# Editing a minibinder against a DjlA N-terminal domain

The binder covered a mostly helical surface of the co-chaperone DjlA N-terminal domain-containing protein from Hyphomonadaceae. Two helical stretches and the loop between them made up most of the site, where hydrophobic side chains lay among polar and charged ones.

Target sequence: MSDVQIIFTPTTTEKATTPLDLDEIARDFQSNTDWNIPEAYMCLILSAAFADGELAAEEKQEIAALVMRSRTMKRLDQSELAKVNATVNERLHSRPNGLAEACSSIPVDMRLSVFAHCVDIVLADGELRQSEADFLNRITSMLRLDADKAKQVLTVVMLKNRY

Starting binder, 71 residues: SIVELIRMMILNFDLEAVHESAREAIRSLSPEERREARRTALDTIRAIRKYGPGLYAESIALLEELAEELA

All structures and binding changes here were computed from models of the complex, and none was measured.

At the start, the binder's first helix laid R7, M8, I10 and L11 across the target, between them reaching A64, V67, M68 and the stretch from L76 to N85. The following loop set F13 among the target's L46, F50, K60, I63 and A64, with D14 beside K60. From the third helix and the next loop, binder residues A47, I48, K50, Y51, L55 and Y56 covered the target helix running from Q78 to A86. Each step was made on the working design, the best one up to that point, and compared with it.

## Step 1: T44Q

The T44Q variant was predicted to bind less strongly. T44, on the binder's third helix, had only grazed the target's Q78, and the longer glutamine rested against it. However, binder I10 lost its own contact with Q78, and Y51 came off the target's A86. The glutamine may have gained its contact at its neighbors' expense. Threonine stayed.

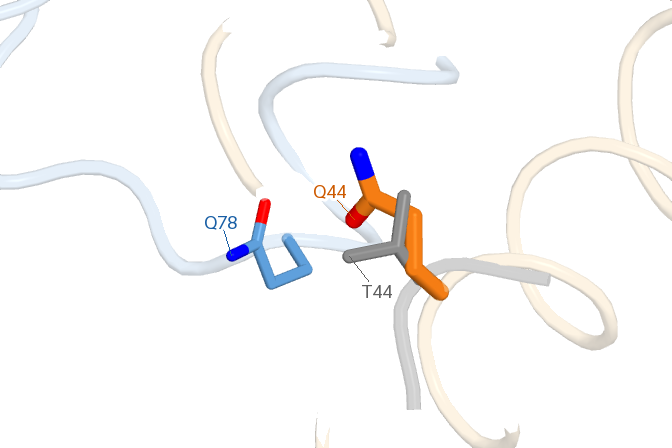
T44Q beside the target's Q78, with the old side chain in gray, the new one in orange and target residues in blue. Each close-up shows one of several predicted models, with close polar atoms joined by dashes; the discussion ignores those that don't recur across predictions.

## Step 2: D14L, I48T and L55A

Computed affinity after D14L, I48T and L55A turned out lower, and the edits were dropped. Binder D14 had lain against the target's K60, I48 against A82 and L55 against A86. The variant could not be placed reliably, so its contacts were unknown. Losing a negative charge near a lysine or trimming the hydrophobic side chains could each have hurt, but the effects could not be separated.

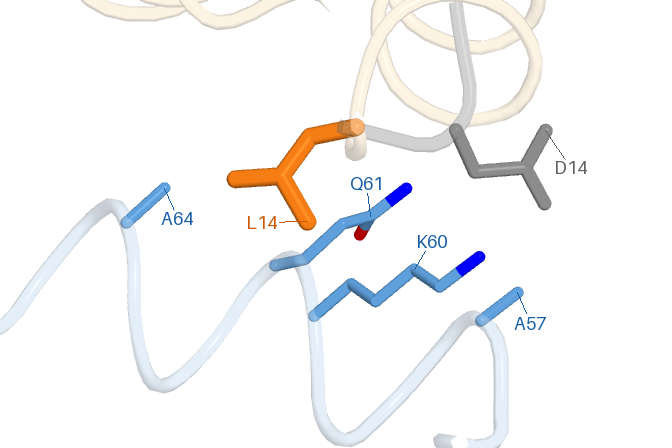
D14L, with the variant laid onto the earlier design's pose, near the target's A57, K60, Q61 and A64.

## Step 3: S21R

For S21R, the predicted verdict on binding was favorable, and the edit was carried forward. S21, on the second helix, had brushed the target's Q61, while the arginine held no consistent contact. Elsewhere, binder R7 slipped off M68, L11 lost A64 and V67, and D14 came near the like-charged E58 of the target. These changes did not explain the gain, although a positive charge might suit a region carrying the target's E58 and E62.

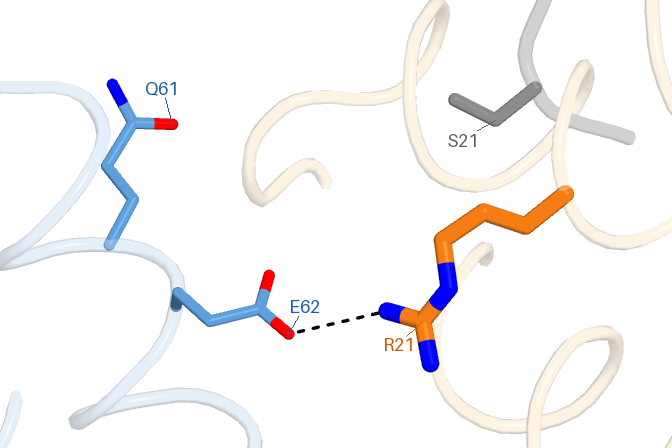
S21R near the target's Q61 and E62.

## Step 4: F13L

The F13L variant was predicted to gain affinity and became the working design. By this stage the phenylalanine, in the loop after the first helix, lay against the target's L46, Q61, A64 and A65. Leucine kept only A64, but binder M8 settled onto A64 and M68, R7 returned to M68, and D14 moved away from E58. R7 also gave up its contact with L81 and a hydrogen bond to the M73 backbone. A smaller side chain that was still hydrophobic perhaps let the first helix seat better.

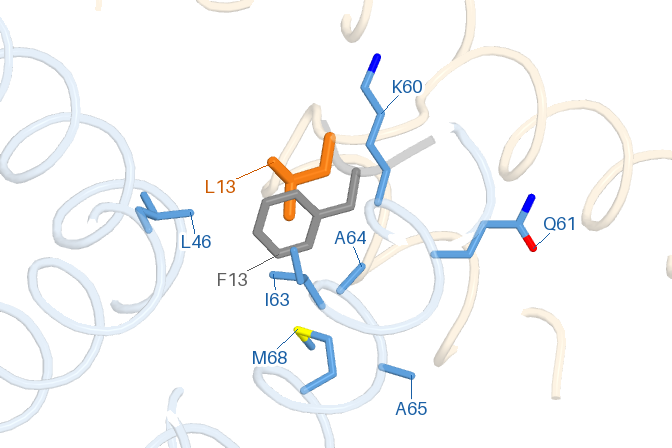
F13L among the target's L46, K60, Q61, I63, A64, A65 and M68.

## Step 5: A47R

With A47R, the complex was expected to form far less readily. A47, on the third helix, had sat close against the target's Q78 and S79, and the arginine variant had no dependable placement. A spot filled by a methyl group probably had no room for a long, charged side chain. Alanine was retained.

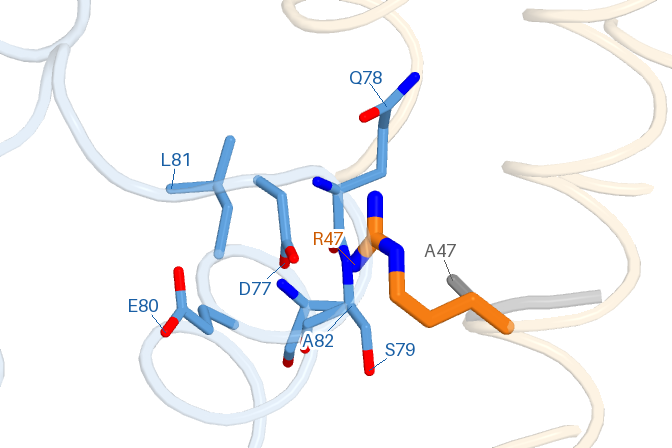
A47R, superposed on the earlier design's pose, against the target's residues D77 to A82.

## Step 6: R7H, L11Q and Y51F

Relative to the working design, the variant with R7H, L11Q and Y51F was predicted to bind much worse. Binder R7 had rested on M68 and hydrogen-bonded to the L76 backbone. L11 had nestled among the target's M42, A64, V67 and M68, and Y51 had covered A82, K83 and A86. No trustworthy model of the new complex emerged. A polar glutamine in the hydrophobic patch was a plausible cause, but so were the shorter reach of histidine and the missing tyrosine hydroxyl. None of the edits was kept.

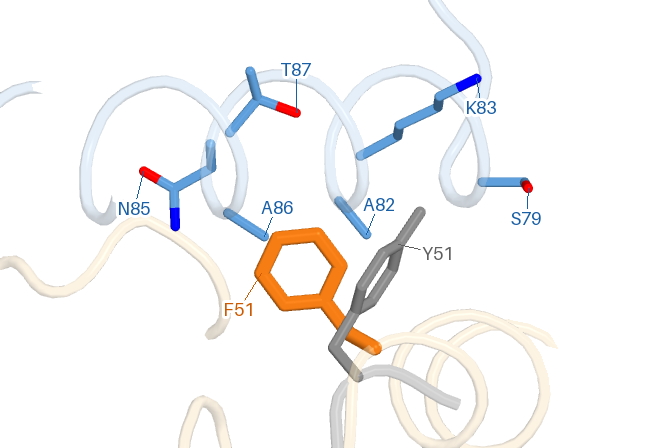
Y51F, overlaid on the earlier design's pose, near the target's S79, A82, K83, N85, A86 and T87.

## Step 7: Y56F

In the model, the Y56F variant bound far less strongly. Y56, in the loop after the third helix, had hydrogen-bonded to the target's N85 and the backbone of A82. Phenylalanine only skimmed A82, N85 and A86, while binder Y51 shifted from A86 toward S79 and D14 lost contact with Q61. Since the edit removed just the hydroxyl, that group probably helped hold this end of the interface. Tyrosine stayed.

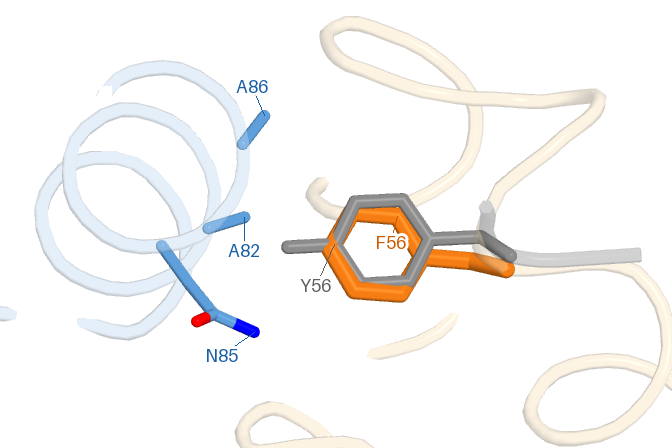
Y56F beside the target's A82, N85 and A86.

## Step 8: Y56E

Predicted affinity following Y56E came out much lower, and the edit was discarded. Glutamate made neither of the tyrosine's hydrogen bonds and found no lasting partner. Binder Y51 and L55 both left the target's A86, and new contacts of L11 with N85, L13 with K60 and Y51 with S79 did not compensate. A carboxylate cannot donate a hydrogen bond to a backbone carbonyl as a hydroxyl can, which may be why polarity alone was not enough.

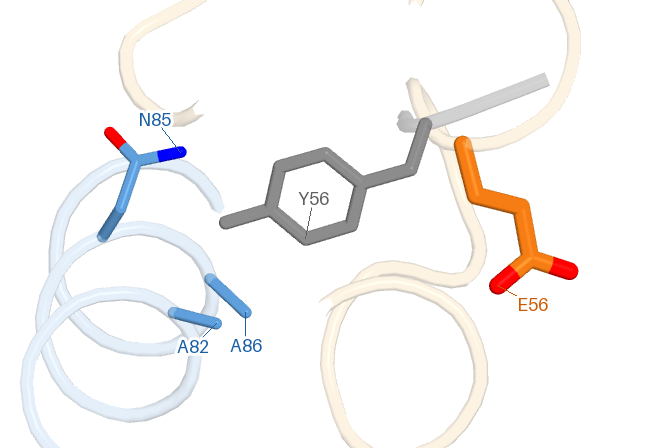
Y56E with the target's A82, N85 and A86.

## Step 9: Y56D

The computed verdict on Y56D was unfavorable, so tyrosine remained. Aspartate had no stable hold on the target either. Binder Y51 and L55 again lost A86, and L13 lost A64, while R7 picked up Q78 and Y51 picked up S79. The contacts did not show why the penalty was smaller than for phenylalanine or glutamate. Together, these substitutions suggested that the position needed both the reach of the ring and a hydrogen-bond donor at its tip.

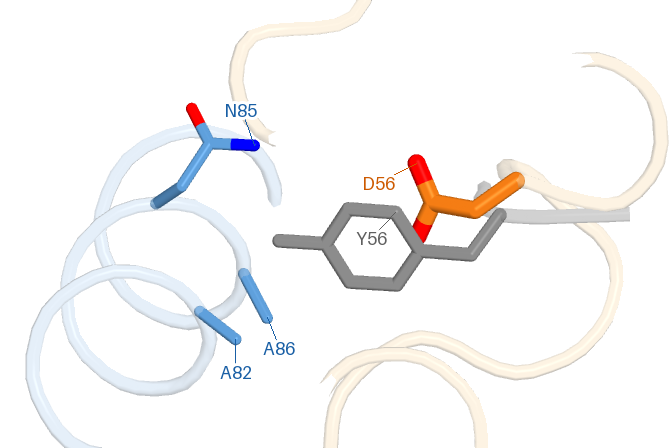
Y56D facing the target's A82, N85 and A86.

## Step 10: V18T

The V18T variant was expected to gain affinity, and it was adopted. Neither valine nor threonine at this second-helix position kept in touch with the target. The only new contact was between binder L13 and the target's L46. Replacing a methyl with a hydroxyl may have nudged the nearby loop, but any such effect was indirect and uncertain.

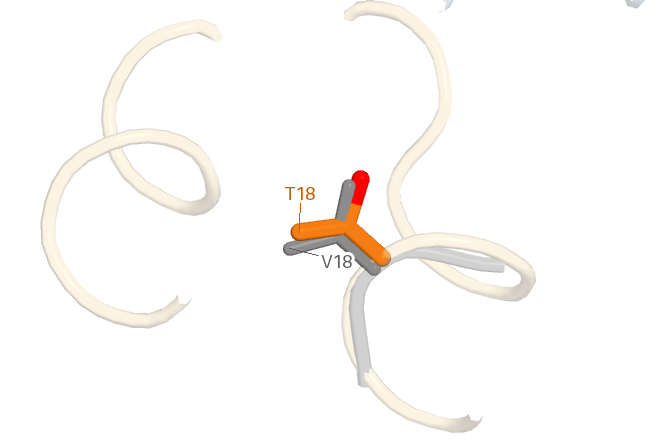
V18T, with no target residue close enough to be drawn.

## Step 11: T40N

After T40N, the complex was predicted to form about as readily as before. Both threonine and asparagine, on the third helix, made only glancing contact with the target's Q78. Binder R7 gained a hydrogen bond to the M73 backbone, while L55 lost contact with N89. This peripheral position seemed to accept either small polar residue, and the working design kept threonine.

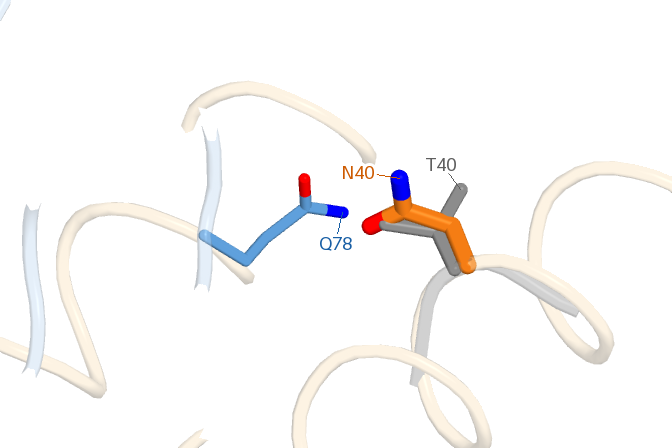
T40N next to the target's Q78.

## Step 12: T44A

Compared with the working design, T44A was predicted to bind better and was carried forward. Like threonine, alanine scarcely reached the target's Q78. The changes lay elsewhere: binder R7 gained contact with L81 and a hydrogen bond to the M73 backbone, and the backbone of L11 bonded to N85. Meanwhile L13 lost L46, and Y56 lost its bond to the A82 backbone. With glutamine unfavorable here and alanine favorable, a small side chain probably let the neighbors approach the target more closely. Alanine also suits a helix better than threonine does.

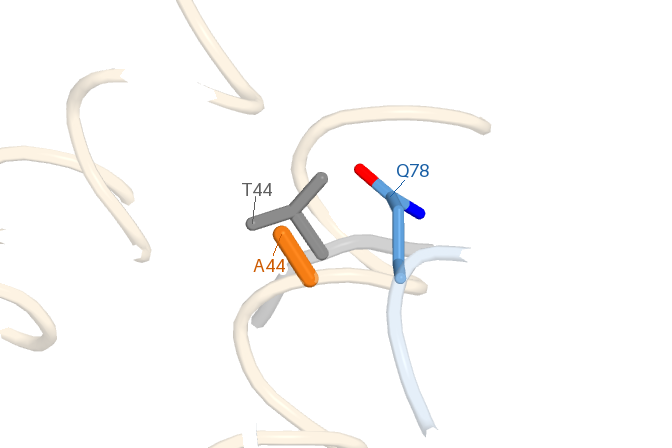
T44A near the target's Q78.

## Step 13: A17G

The A17G variant was modelled as binding about as strongly. A17, on the second helix, lay at the fringe of the target's Q61, as did the glycine. Binder D14 gained contact with A57 and a backbone hydrogen bond to Q61, and L13 exchanged K60 for L46. The methyl group apparently contributed little to the interface, but removing it brought no clear benefit, so alanine stayed.

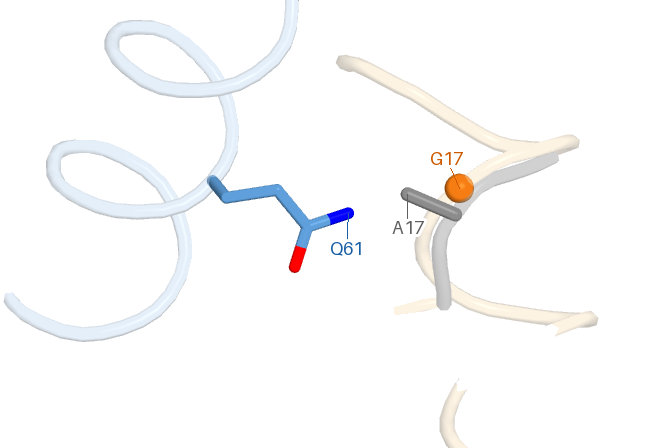
A17G beside the target's Q61.

## Step 14: D14P

Computed affinity following D14P was much lower, and the edit was set aside. The aspartate, in the binder's first loop, had lain against the target's K60 and Q61 and hydrogen-bonded to Q61. Proline touched both and reached A64 too, but made no hydrogen bond. Binder L13 lost A64 and Y51 lost A86, although Y56 recovered its bond to the A82 backbone. Proline probably hurt by removing a polar, charged group and constraining the loop that positioned L13.

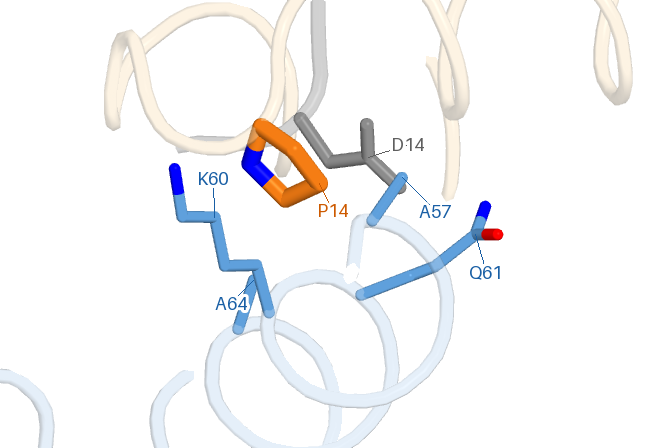
D14P against the target's A57, K60, Q61 and A64.

## Step 15: M8Q, M9F and I48M

Taken together, M8Q, M9F and I48M received a favorable prediction, and all were kept. On the first helix, M8 had rested on the target's A64, whereas glutamine only brushed A64 and M68. Position 9 had no regular target contact with either side chain, and position 48, on the third helix, just grazed A82 before and after.

The gains appeared at binder Y56, which settled against A82 and hydrogen-bonded to the backbones of A82 and A86. Against that, L13 lost K60, A47 lost Q78 and Y51 lost A86. Better seating of Y56 may have driven the improvement, but no single edit could be credited.

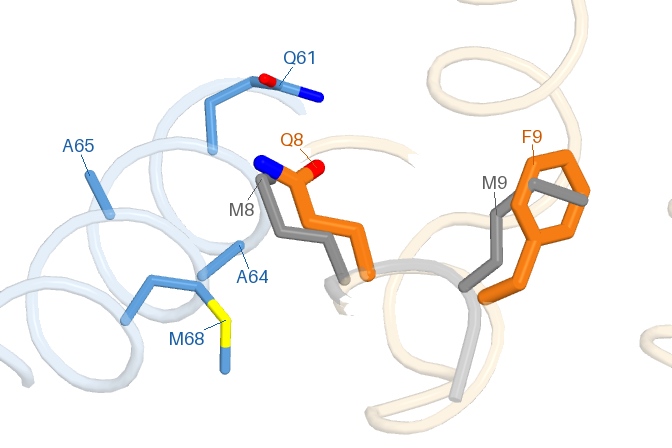
M8Q and M9F near the target's Q61, A64, A65 and M68.

## Step 16: I10R, L11I and N12Q

The variant carrying I10R, L11I and N12Q was predicted to lose a great deal of affinity and was not retained. Binder I10 had fitted against the target's Q78, L81 and A82, and L11 against M42, A64, V67 and M68. Both had hydrogen-bonded to N85 through their backbones, while N12 lay just within reach of it. The variant's position on the target was unresolved. Burying a charge at position 10 could have been costly, as could branching closer to the backbone at position 11, but the edits were not tested separately.

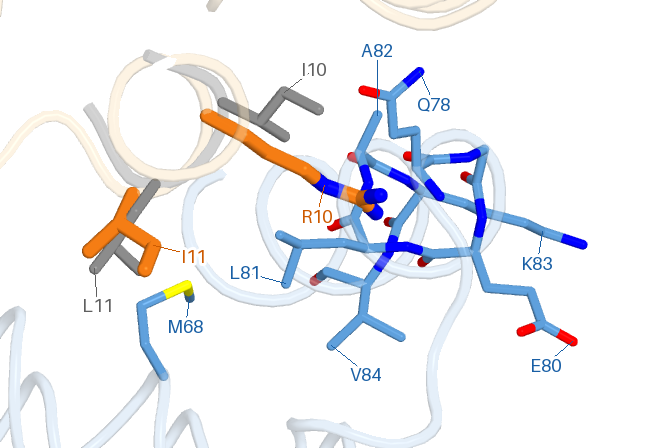
L11I and I10R, laid onto the earlier design's pose, with the target's M68 and residues Q78 to V84.

## Step 17: Y51R

With Y51R, the modelled complex formed far less readily. The tyrosine, on the third helix, had spread across the target's S79, A82 and K83, and the arginine variant yielded no convincing arrangement. Arginine would have replaced a broad ring with a flexible chain and brought a positive charge near K83, both likely drawbacks. Tyrosine was kept.

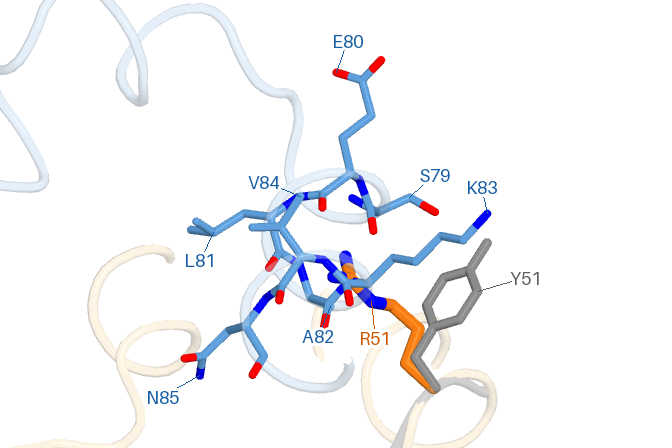
Y51R, superposed on the earlier design's pose, along the target's residues S79 to N85.

## Step 18: L13K

Against the working design, L13K was predicted to bind much worse, and leucine stayed. It had been lying against the target's F50 and A64, whereas the lysine variant could not be positioned with any certainty. This patch had accommodated phenylalanine and leucine, so the likely problem was putting a charge into hydrophobic surroundings.

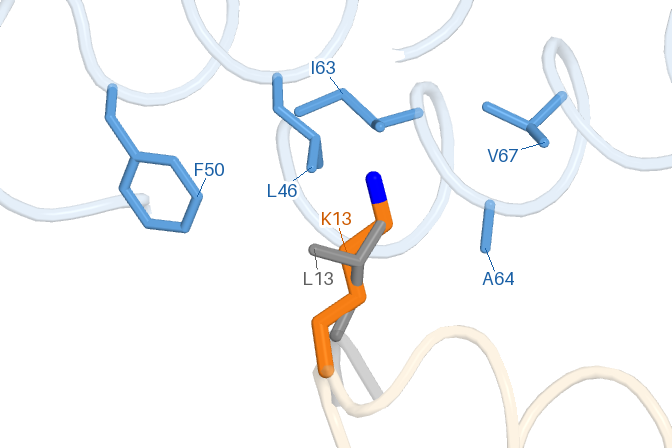
L13K, overlaid on the earlier design's pose, among the target's L46, F50, I63, A64 and V67.

## Step 19: R7K

The R7K variant was expected to bind about as strongly. The arginine, on the first helix, had lain along the target's M68 and L81 and hydrogen-bonded to the backbones of M73 and L76. Lysine lost the M73 bond, kept the rest and added contacts with D77 and Q78. Either long, basic side chain seemed able to cross the hydrophobic surface and reach the loop backbone. Arginine remained in the working design.

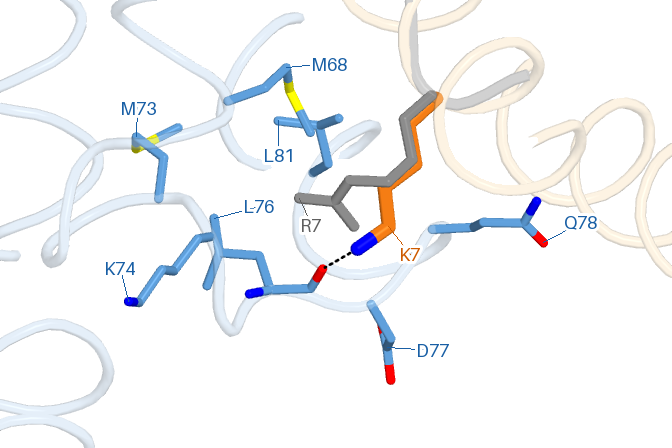
R7K with the target's M68, M73, K74, L76, D77, Q78 and L81.

## The final design

The best design overall came from step 15 and carried M8Q, M9F, F13L, V18T, S21R, T44A and I48M. It was predicted to bind far better than the starting design, with a confidently modelled interface. In that model, binder R21 also hydrogen-bonded to the target's Q61, and the backbone of T40 to Q78.

Final binder sequence: SIVELIRQFILNLDLEATHERAREAIRSLSPEERREARRTALDAIRAMRKYGPGLYAESIALLEELAEELA

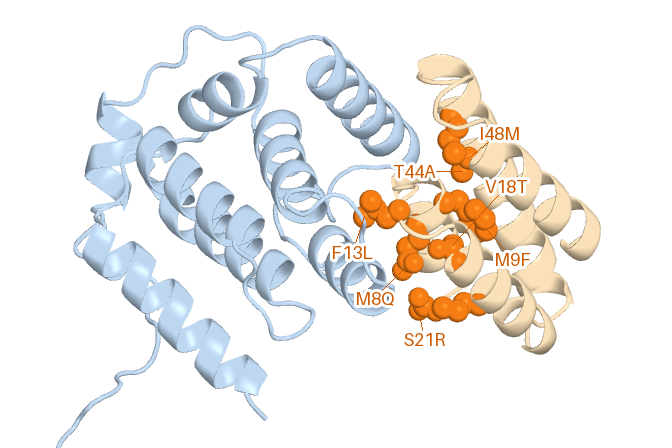
The whole final complex, with the target in pale blue, the binder in pale orange and the side chains that differ from the start as orange spheres.

## What the target wants from a binder

The predictions favored a hydrophobic center, with binder I10 against the target's L81 and A82, L11 among M42, A64, V67 and M68, and L13 against F50 and A64. Leucine did better than phenylalanine at position 13. The evidence for positions 10 and 11 was less direct, resting on their contacts and on combined edits. Around this center, the models favored arginine or lysine at position 7 to reach the target's loop backbone, aspartate at 14 beside K60 and Q61, and arginine over serine at 21.

Along the target helix from Q78 to N89, they favored alanine at binder positions 44 and 47, tyrosine at 51, and tyrosine at 56 with its hydroxyl free to make hydrogen bonds. Positions 17 and 40 tolerated the modest changes tried. Several gains came from residues that hardly met the target, perhaps by helping the main contacts settle.

The predictions argued against a positive charge at binder positions 13 and 51, long side chains at 44 and 47, proline at 14, and phenylalanine or an acidic residue at 56.